A helical surface where greasy side chains alternate with polar ones poses two problems at once: a binder must cover the leucines and alanines, yet give the neighboring amides and charges partners to replace the water they lose. The site on this target, an acyl carrier protein from Actinomycetes, was such a surface, and the binder was a nanobody. All structures and binding outcomes here were produced by computation, and none was measured.

Target sequence: MSTQLTLDELKEFLARAVGEDESVDLDGDVLDTNLMDLGFDSLAIIDTTSRLERHFKIKIPESAAADIETPRHLLDLVNQQVALAGSTV

Starting nanobody: EVQLLESGGGEVQPGGSLRLSCAASGFTGTFIFMSWYRQAPGKQREWVSTIGTLGLTAYAESVKGRFTISRDNAKNTLYLQMSSLRAEDTAVYYCAATASRDYSTNPGSEGLYDYWGQGTLVTVKP

Here is the predicted structure of the unmutated complex.
């Protein structure tokens, strides 16, 4: 059982955040590309973050979410929070 | 050579406050997790708190609400603000850090951390 969000899984979450008539190119190495340059506006990033919170059963502080600019930031944020939630007990 | 150096320890009365610092040198990246551990005389070293790169934190139950961990990524410096100190907080406090993105390892596990400081003594007078 994986305890880590992968880039491929994140791409699936991001793809759901765009409208039916919109498409974004997530092929290739996009890990350090700015999410807005990939076509995700602030609402799409917020929506993706909220869905990740529900999926992994975590809470991401708004101050930490404000620093999300790239897919790497979002991967690190989710994976760090999942790992840290296991440490609070 | 990577080095972690703790500072800010000292003697304090019960209920008092101290702020610990840990300066990292010789590392050109960003540590993924940085942690404080402590070891009281005659006891095993225990996890105190961990902070990630984006400010997410976790605390041992014994210090929750009294200690605040923070970091300055630009300076590669870790902090621990301790308040409402008690005699049982007397210990040598260690800074630990890792650059590993192996998130399957519990951040409270000592084995995750590649770099350790030599410690700074905190004494809370009885």
């Amino acid at each position: 059982m994986s305890t880590q969000l992968t880039l491929d899984e994140l791409k699936e979450f991001l793809a759901r955040a765009v409208g039916e008539d919109e498409s974004v190119d997530l092929d290739g190495d996009v890990l350090d590309t700015n999410l807005m340059d990939l076509g995700f506006d602030s609402l799409a990033i917020i929506d993706t973050t909220s869905r990740l919170e529900r999926h992994f059963k975590i809470k991401i502080p708004e101050s930490a979410a404000a620093d999300i600019e790239t897919p790497r930031h979002l991967l690190d944020l989710v994976n760090q929070q999942v790992a840290l939630a296991g440490s609070t007990v | 050579e990577v080095q972690l150096l703790e500072s800010g320890g000292g003697e304090v009365q019960p209920g008092g406050s101290l702020r610990l610092s840990c300066a990292a040198s010789g590392f050109t990246g960003t540590f993924i997790f940085m942690s404080w551990y402590r070891q009281a005389p005659g006891k095993q070293r225990e996890w105190v708190s961990t902070i990630g790169t984006l400010g997410l934190t976790a605390y041992a139950e014994s210090v929750k609400g009294r200690f605040t961990i923070s970091r300055d990524n630009a300076k590669n410096t870790l902090y621990l603000q301790m308040s409402s100190l008690r005699a049982e907080d007397t210990a040598v406090y260690y800074c630990a850090a890792t650059a590993s993105r192996d998130y399957s390892t519990n951040p409270g596990s000592e084995g995750l951390y590649d770099y350790w400081g030599q410690g700074t003594l905190v004494t809370v007078k009885p």

Residues are numbered sequentially along each chain, without an antibody numbering scheme. The nanobody initially gathered its CDR loops around the target's helical stretch from D76 to S87. Each variant carried one nanobody mutation and was compared with the template, the best design up to that point.

Under T105I, predicted binding was essentially unaffected. Neither threonine nor isoleucine at this CDR3 position kept a lasting contact with the target, so the added hydrophobic surface had nothing to cover. The template stayed.

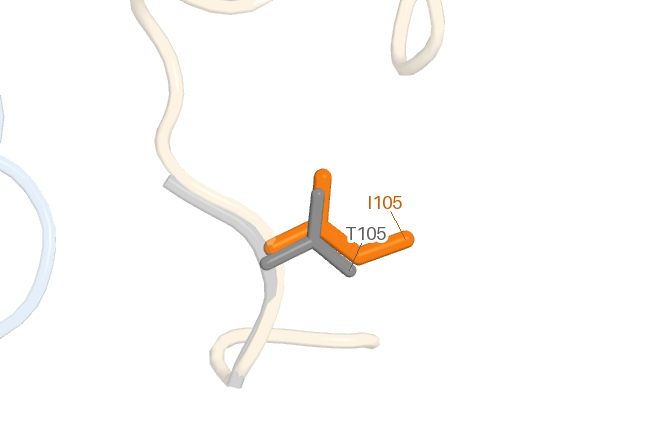
T105I, with no target residue near enough to draw; in close-ups, the old side chain is gray, the new one orange and target residues blue. Only one of the repeated predictions is pictured each time, with dashes for its possible hydrogen bonds; only those that persist from model to model count as bonds in the text.

Consider P107L in CDR3, which worsened modelled binding and was dropped. Proline lay against the target's A83 and L84. Leucine kept both and added packing and a backbone hydrogen bond with target S87, so the contacts alone did not explain the loss. Proline's ring restricts the backbone and may have held the loop in a useful shape.

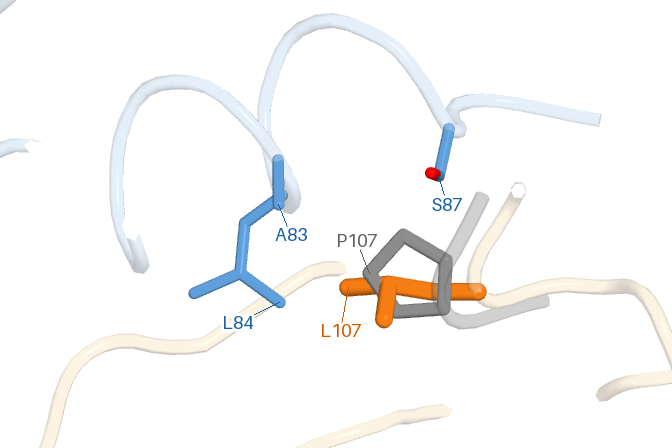
P107L, with target A83, L84 and S87.

In terms of predicted binding, T53L was a long step backward. This CDR2 threonine had hydrogen-bonded to the target's Q80 through both backbone and side chain. With leucine, which is bulkier and has no polar group, the nanobody could not be placed reliably on the target. Loss of the polar pairing was a plausible cause.

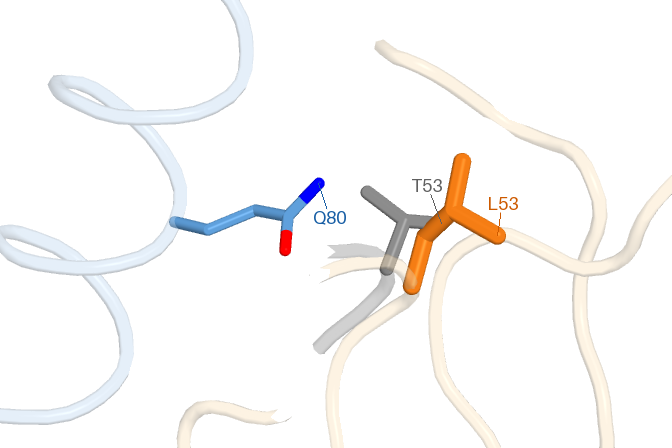
T53L, with target Q80.

With N106L, the nanobody was predicted to bind better, and this variant became the template. The CDR3 asparagine had hydrogen-bonded to target S87, whereas leucine rested on target A83 and G86. Such small residues leave room for a nonpolar side chain to lie close to a helix, which probably outweighed the lost bond. The nanobody's L54 also gained contact with target H73.

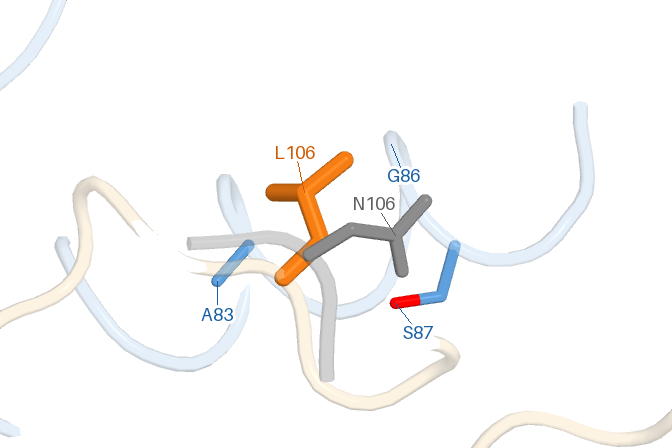
N106L, with target A83, G86 and S87.

The computed outcome of L56H in CDR2 was a less stable complex. Leucine had spanned the target's P61, L77, Q80 and Q81. Histidine touched L77, Q81 and L84 and hydrogen-bonded to Q81, but left P61 and Q80. Elsewhere, nanobody L54 traded target H73 for A64, and nanobody Y103 lost its hydrogen bond to Q80. The new polar bond apparently did not repay the disturbed packing.

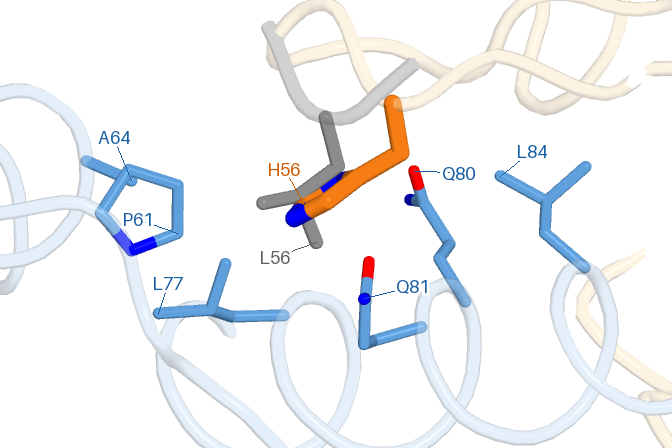
L56H, with target P61, A64, L77, Q80, Q81 and L84.

Under T53K, modelled binding was far worse. Lysine only grazed target Q80, and threonine's hydrogen bonds were gone, although nanobody L54 gained contact with target D76 and Q80. Lysine can donate hydrogen bonds, but its charged tip probably reached too far for this partner.

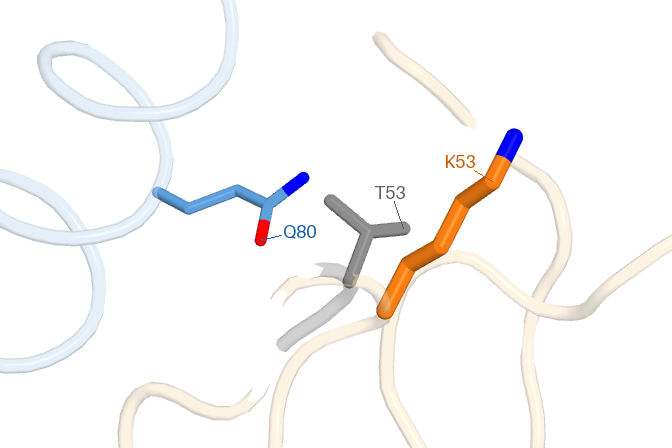
T53K, with target Q80.

Consider G108S, which improved predicted binding and was carried forward. Serine preserved the backbone hydrogen bond that this CDR3 glycine made to target S87, and also packed against that residue. The closer fit may have helped, as may a backbone less flexible than glycine's.

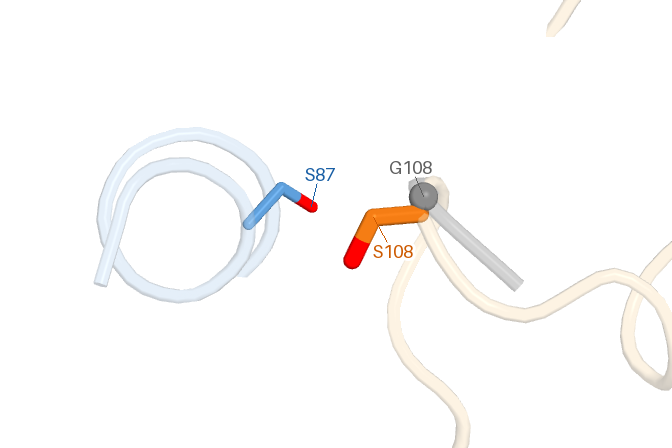
G108S, with target S87.

For computed binding, Y59F was neither a gain nor a loss, and it was not kept. Either ring at this CDR2 position merely brushed target T88, suggesting that the hydroxyl did little at the interface.

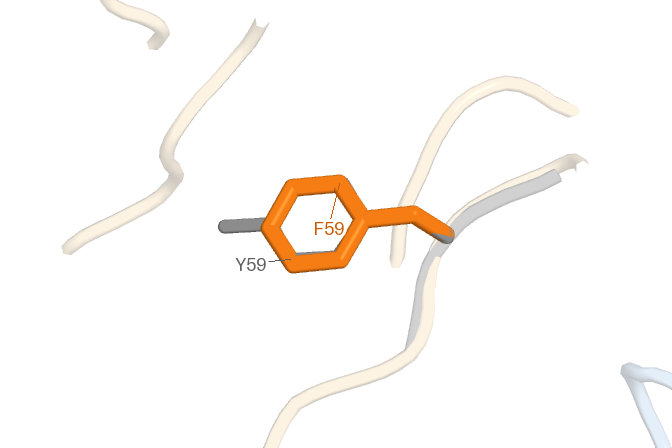
Y59F, with no target residue close enough to draw.

With R101Y, the nanobody fell below the template in predicted binding. The CDR3 arginine had formed a salt bridge with target D76, despite lying near the target's positively charged R72. Tyrosine made only glancing contact with target Q4 and D76. The salt bridge seemed to be worth more than relief from the repulsion.

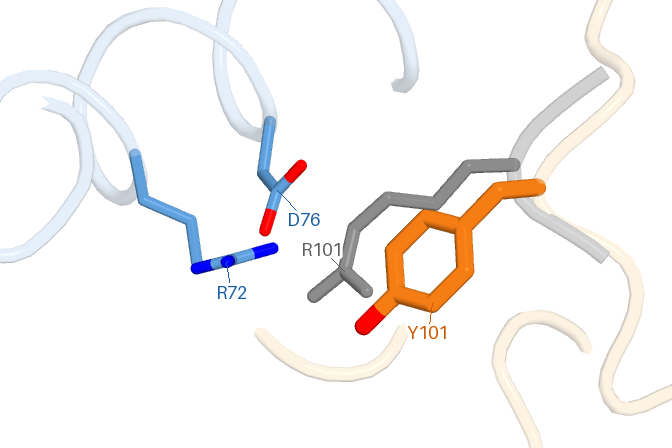
R101Y, with target R72 and D76.

The modelled outcome of T50M in CDR2 was a greatly destabilized complex. Methionine sat against target L84, as threonine had. Around it, nanobody L56 gained contact with L84, while nanobody F33 and L106 both lost target A83. The longer side chain may have crowded the interface and shifted its neighbors.

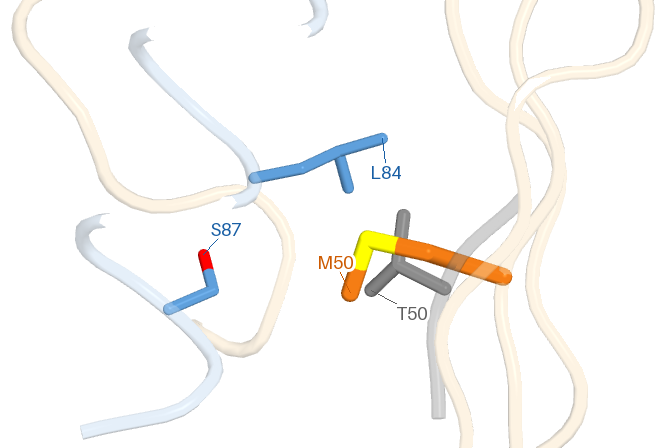
T50M, with target L84 and S87.

Under P107N, predicted binding was much worse. Asparagine gave up proline's hold on target A83 and L84 and found no steady partner. Nanobody W47 lost its packing against target S87, S108 its backbone bond to that serine, and L106 its contact with target G86. New contacts formed from nanobody I32, L54 and R101 to target Q80, D76 and Q4, respectively, but did not compensate. Together with the leucine variant, this suggested that proline supplied both nonpolar contact and loop shape.

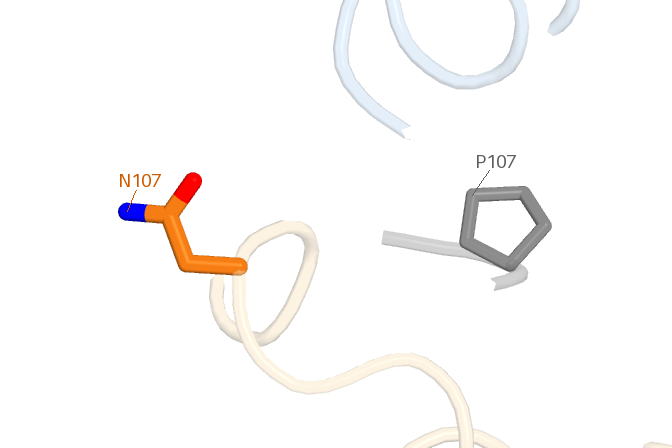
P107N, with the old binder laid onto the new pose and no target residue near enough to draw.

Consider T53N, which strengthened computed binding and entered the template. Asparagine kept a hydrogen bond to target Q80, though the backbone bond disappeared. Nanobody L54 and R101 now packed against target D76 and Y103 hydrogen-bonded to it, while nanobody F33 lost target A83. Unlike leucine or lysine, a short neutral amide could apparently satisfy Q80 while letting the surrounding residues settle around D76.

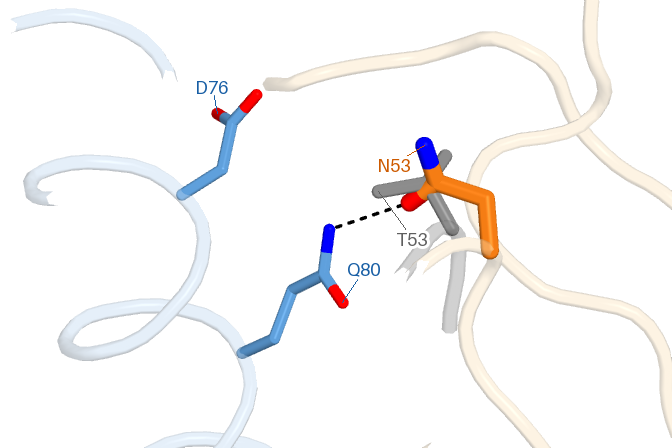
T53N, with target D76 and Q80.

In terms of predicted binding, T57S came out about level, so the template stood. Both side chains at this CDR2 position only skimmed target L84, and threonine's extra methyl group seemed dispensable.

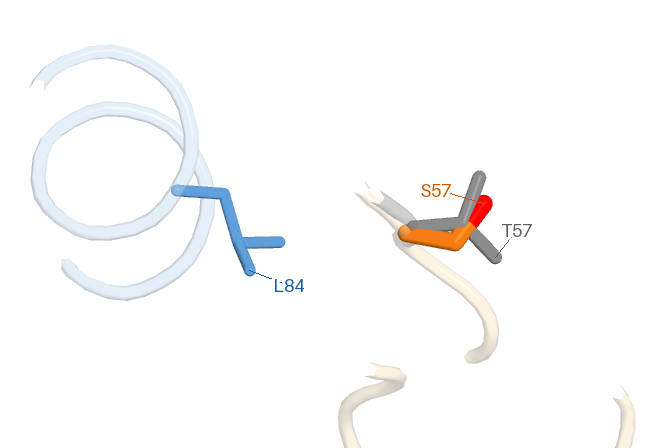
T57S, with target L84.

With S104K, the nanobody was expected to bind about as well as the template, which was retained. Like serine, lysine at this CDR3 position scarcely reached target Q4, and its charge formed no salt bridge with the target.

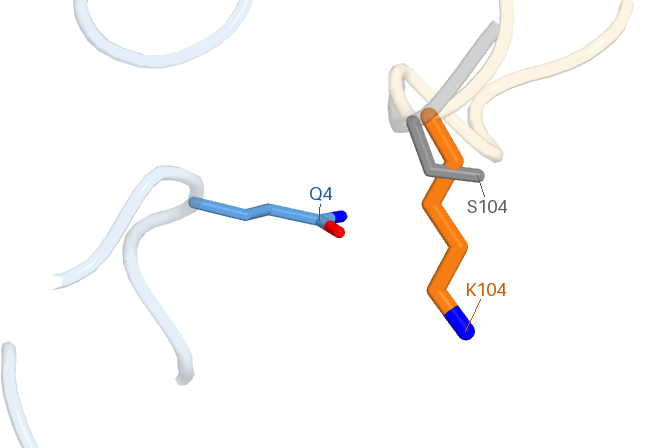
S104K, with target Q4.

The computed outcome of S104T was a complex of much the same stability, and serine again stayed. Threonine had the same faint contact with target Q4, consistent with a position at the rim of the interface.

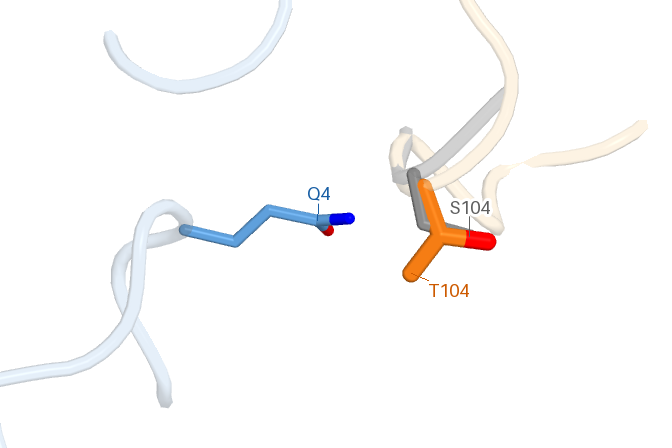
S104T, with target Q4.

Under D102N, modelled binding hardly moved, and the mutation was left behind. The CDR3 aspartate had no persistent target contact, and asparagine only brushed target Q4, so the negative charge appeared to matter little.

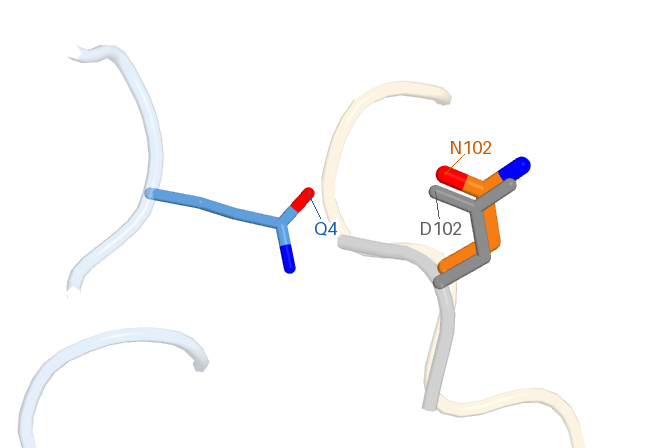
D102N, with target Q4.

Consider L106G, which weakened predicted binding. Removing the side chain removed its packing against target A83 and G86. Glycine just grazed target S87, and a new contact between nanobody P107 and that serine did not make up the difference. This supported the idea that leucine's nonpolar bulk was useful here.

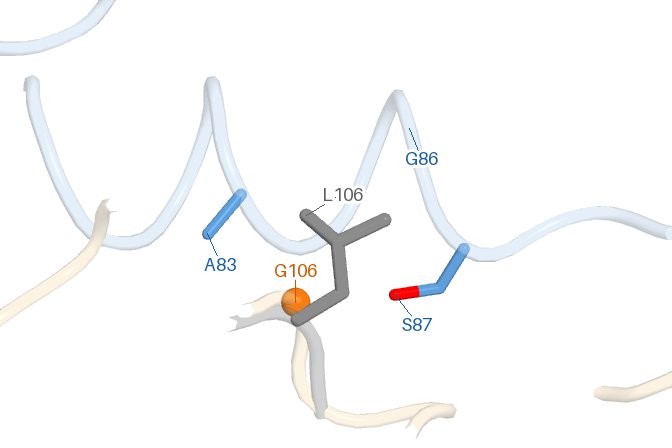
L106G, with target A83, G86 and S87.

The best design overall combined N106L, G108S and T53N. It was predicted to bind far better than the starting nanobody, and its interface was modelled with confidence.

Final nanobody: EVQLLESGGGEVQPGGSLRLSCAASGFTGTFIFMSWYRQAPGKQREWVSTIGNLGLTAYAESVKGRFTISRDNAKNTLYLQMSSLRAEDTAVYYCAATASRDYSTLPSSEGLYDYWGQGTLVTVKP

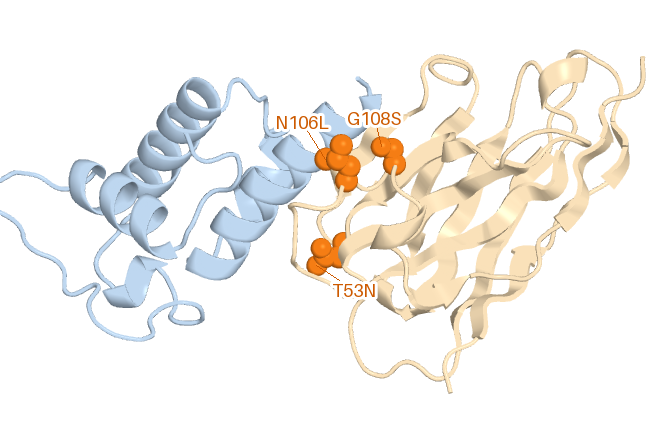
The final complex, with the target pale blue, the nanobody pale orange and the side chains that differ from the start as orange spheres.

The predictions favored a binder that matched the target's chemistry patch by patch. The polar patch around target D76 and Q80 was best met by a short, neutral hydrogen-bonding residue at nanobody position 53, preferably asparagine, and a salt-bridging arginine at 101, with nanobody Y103 bonding to both target residues. The less polar patches favored leucine at nanobody position 56 against target P61 and L77, leucine at 106 against target A83 and G86, and proline at 107 against target A83 and L84. Compact side chains suited positions 50 and 108, with threonine on target L84 and serine on target S87. Nanobody F33, W47, L54 and A58 completed the interface, although, like Y103, they were never varied.

The predictions argued against leucine or lysine at 53, added length at 50, a polar ring at 56, and giving up the arginine at 101, the leucine side chain at 106 or the proline at 107. The mutations tried at peripheral positions 57, 59, 102, 104 and 105 changed little. Extra contacts alone were a poor guide: the favored mutations refined an existing contact while leaving most of the surrounding interface in place.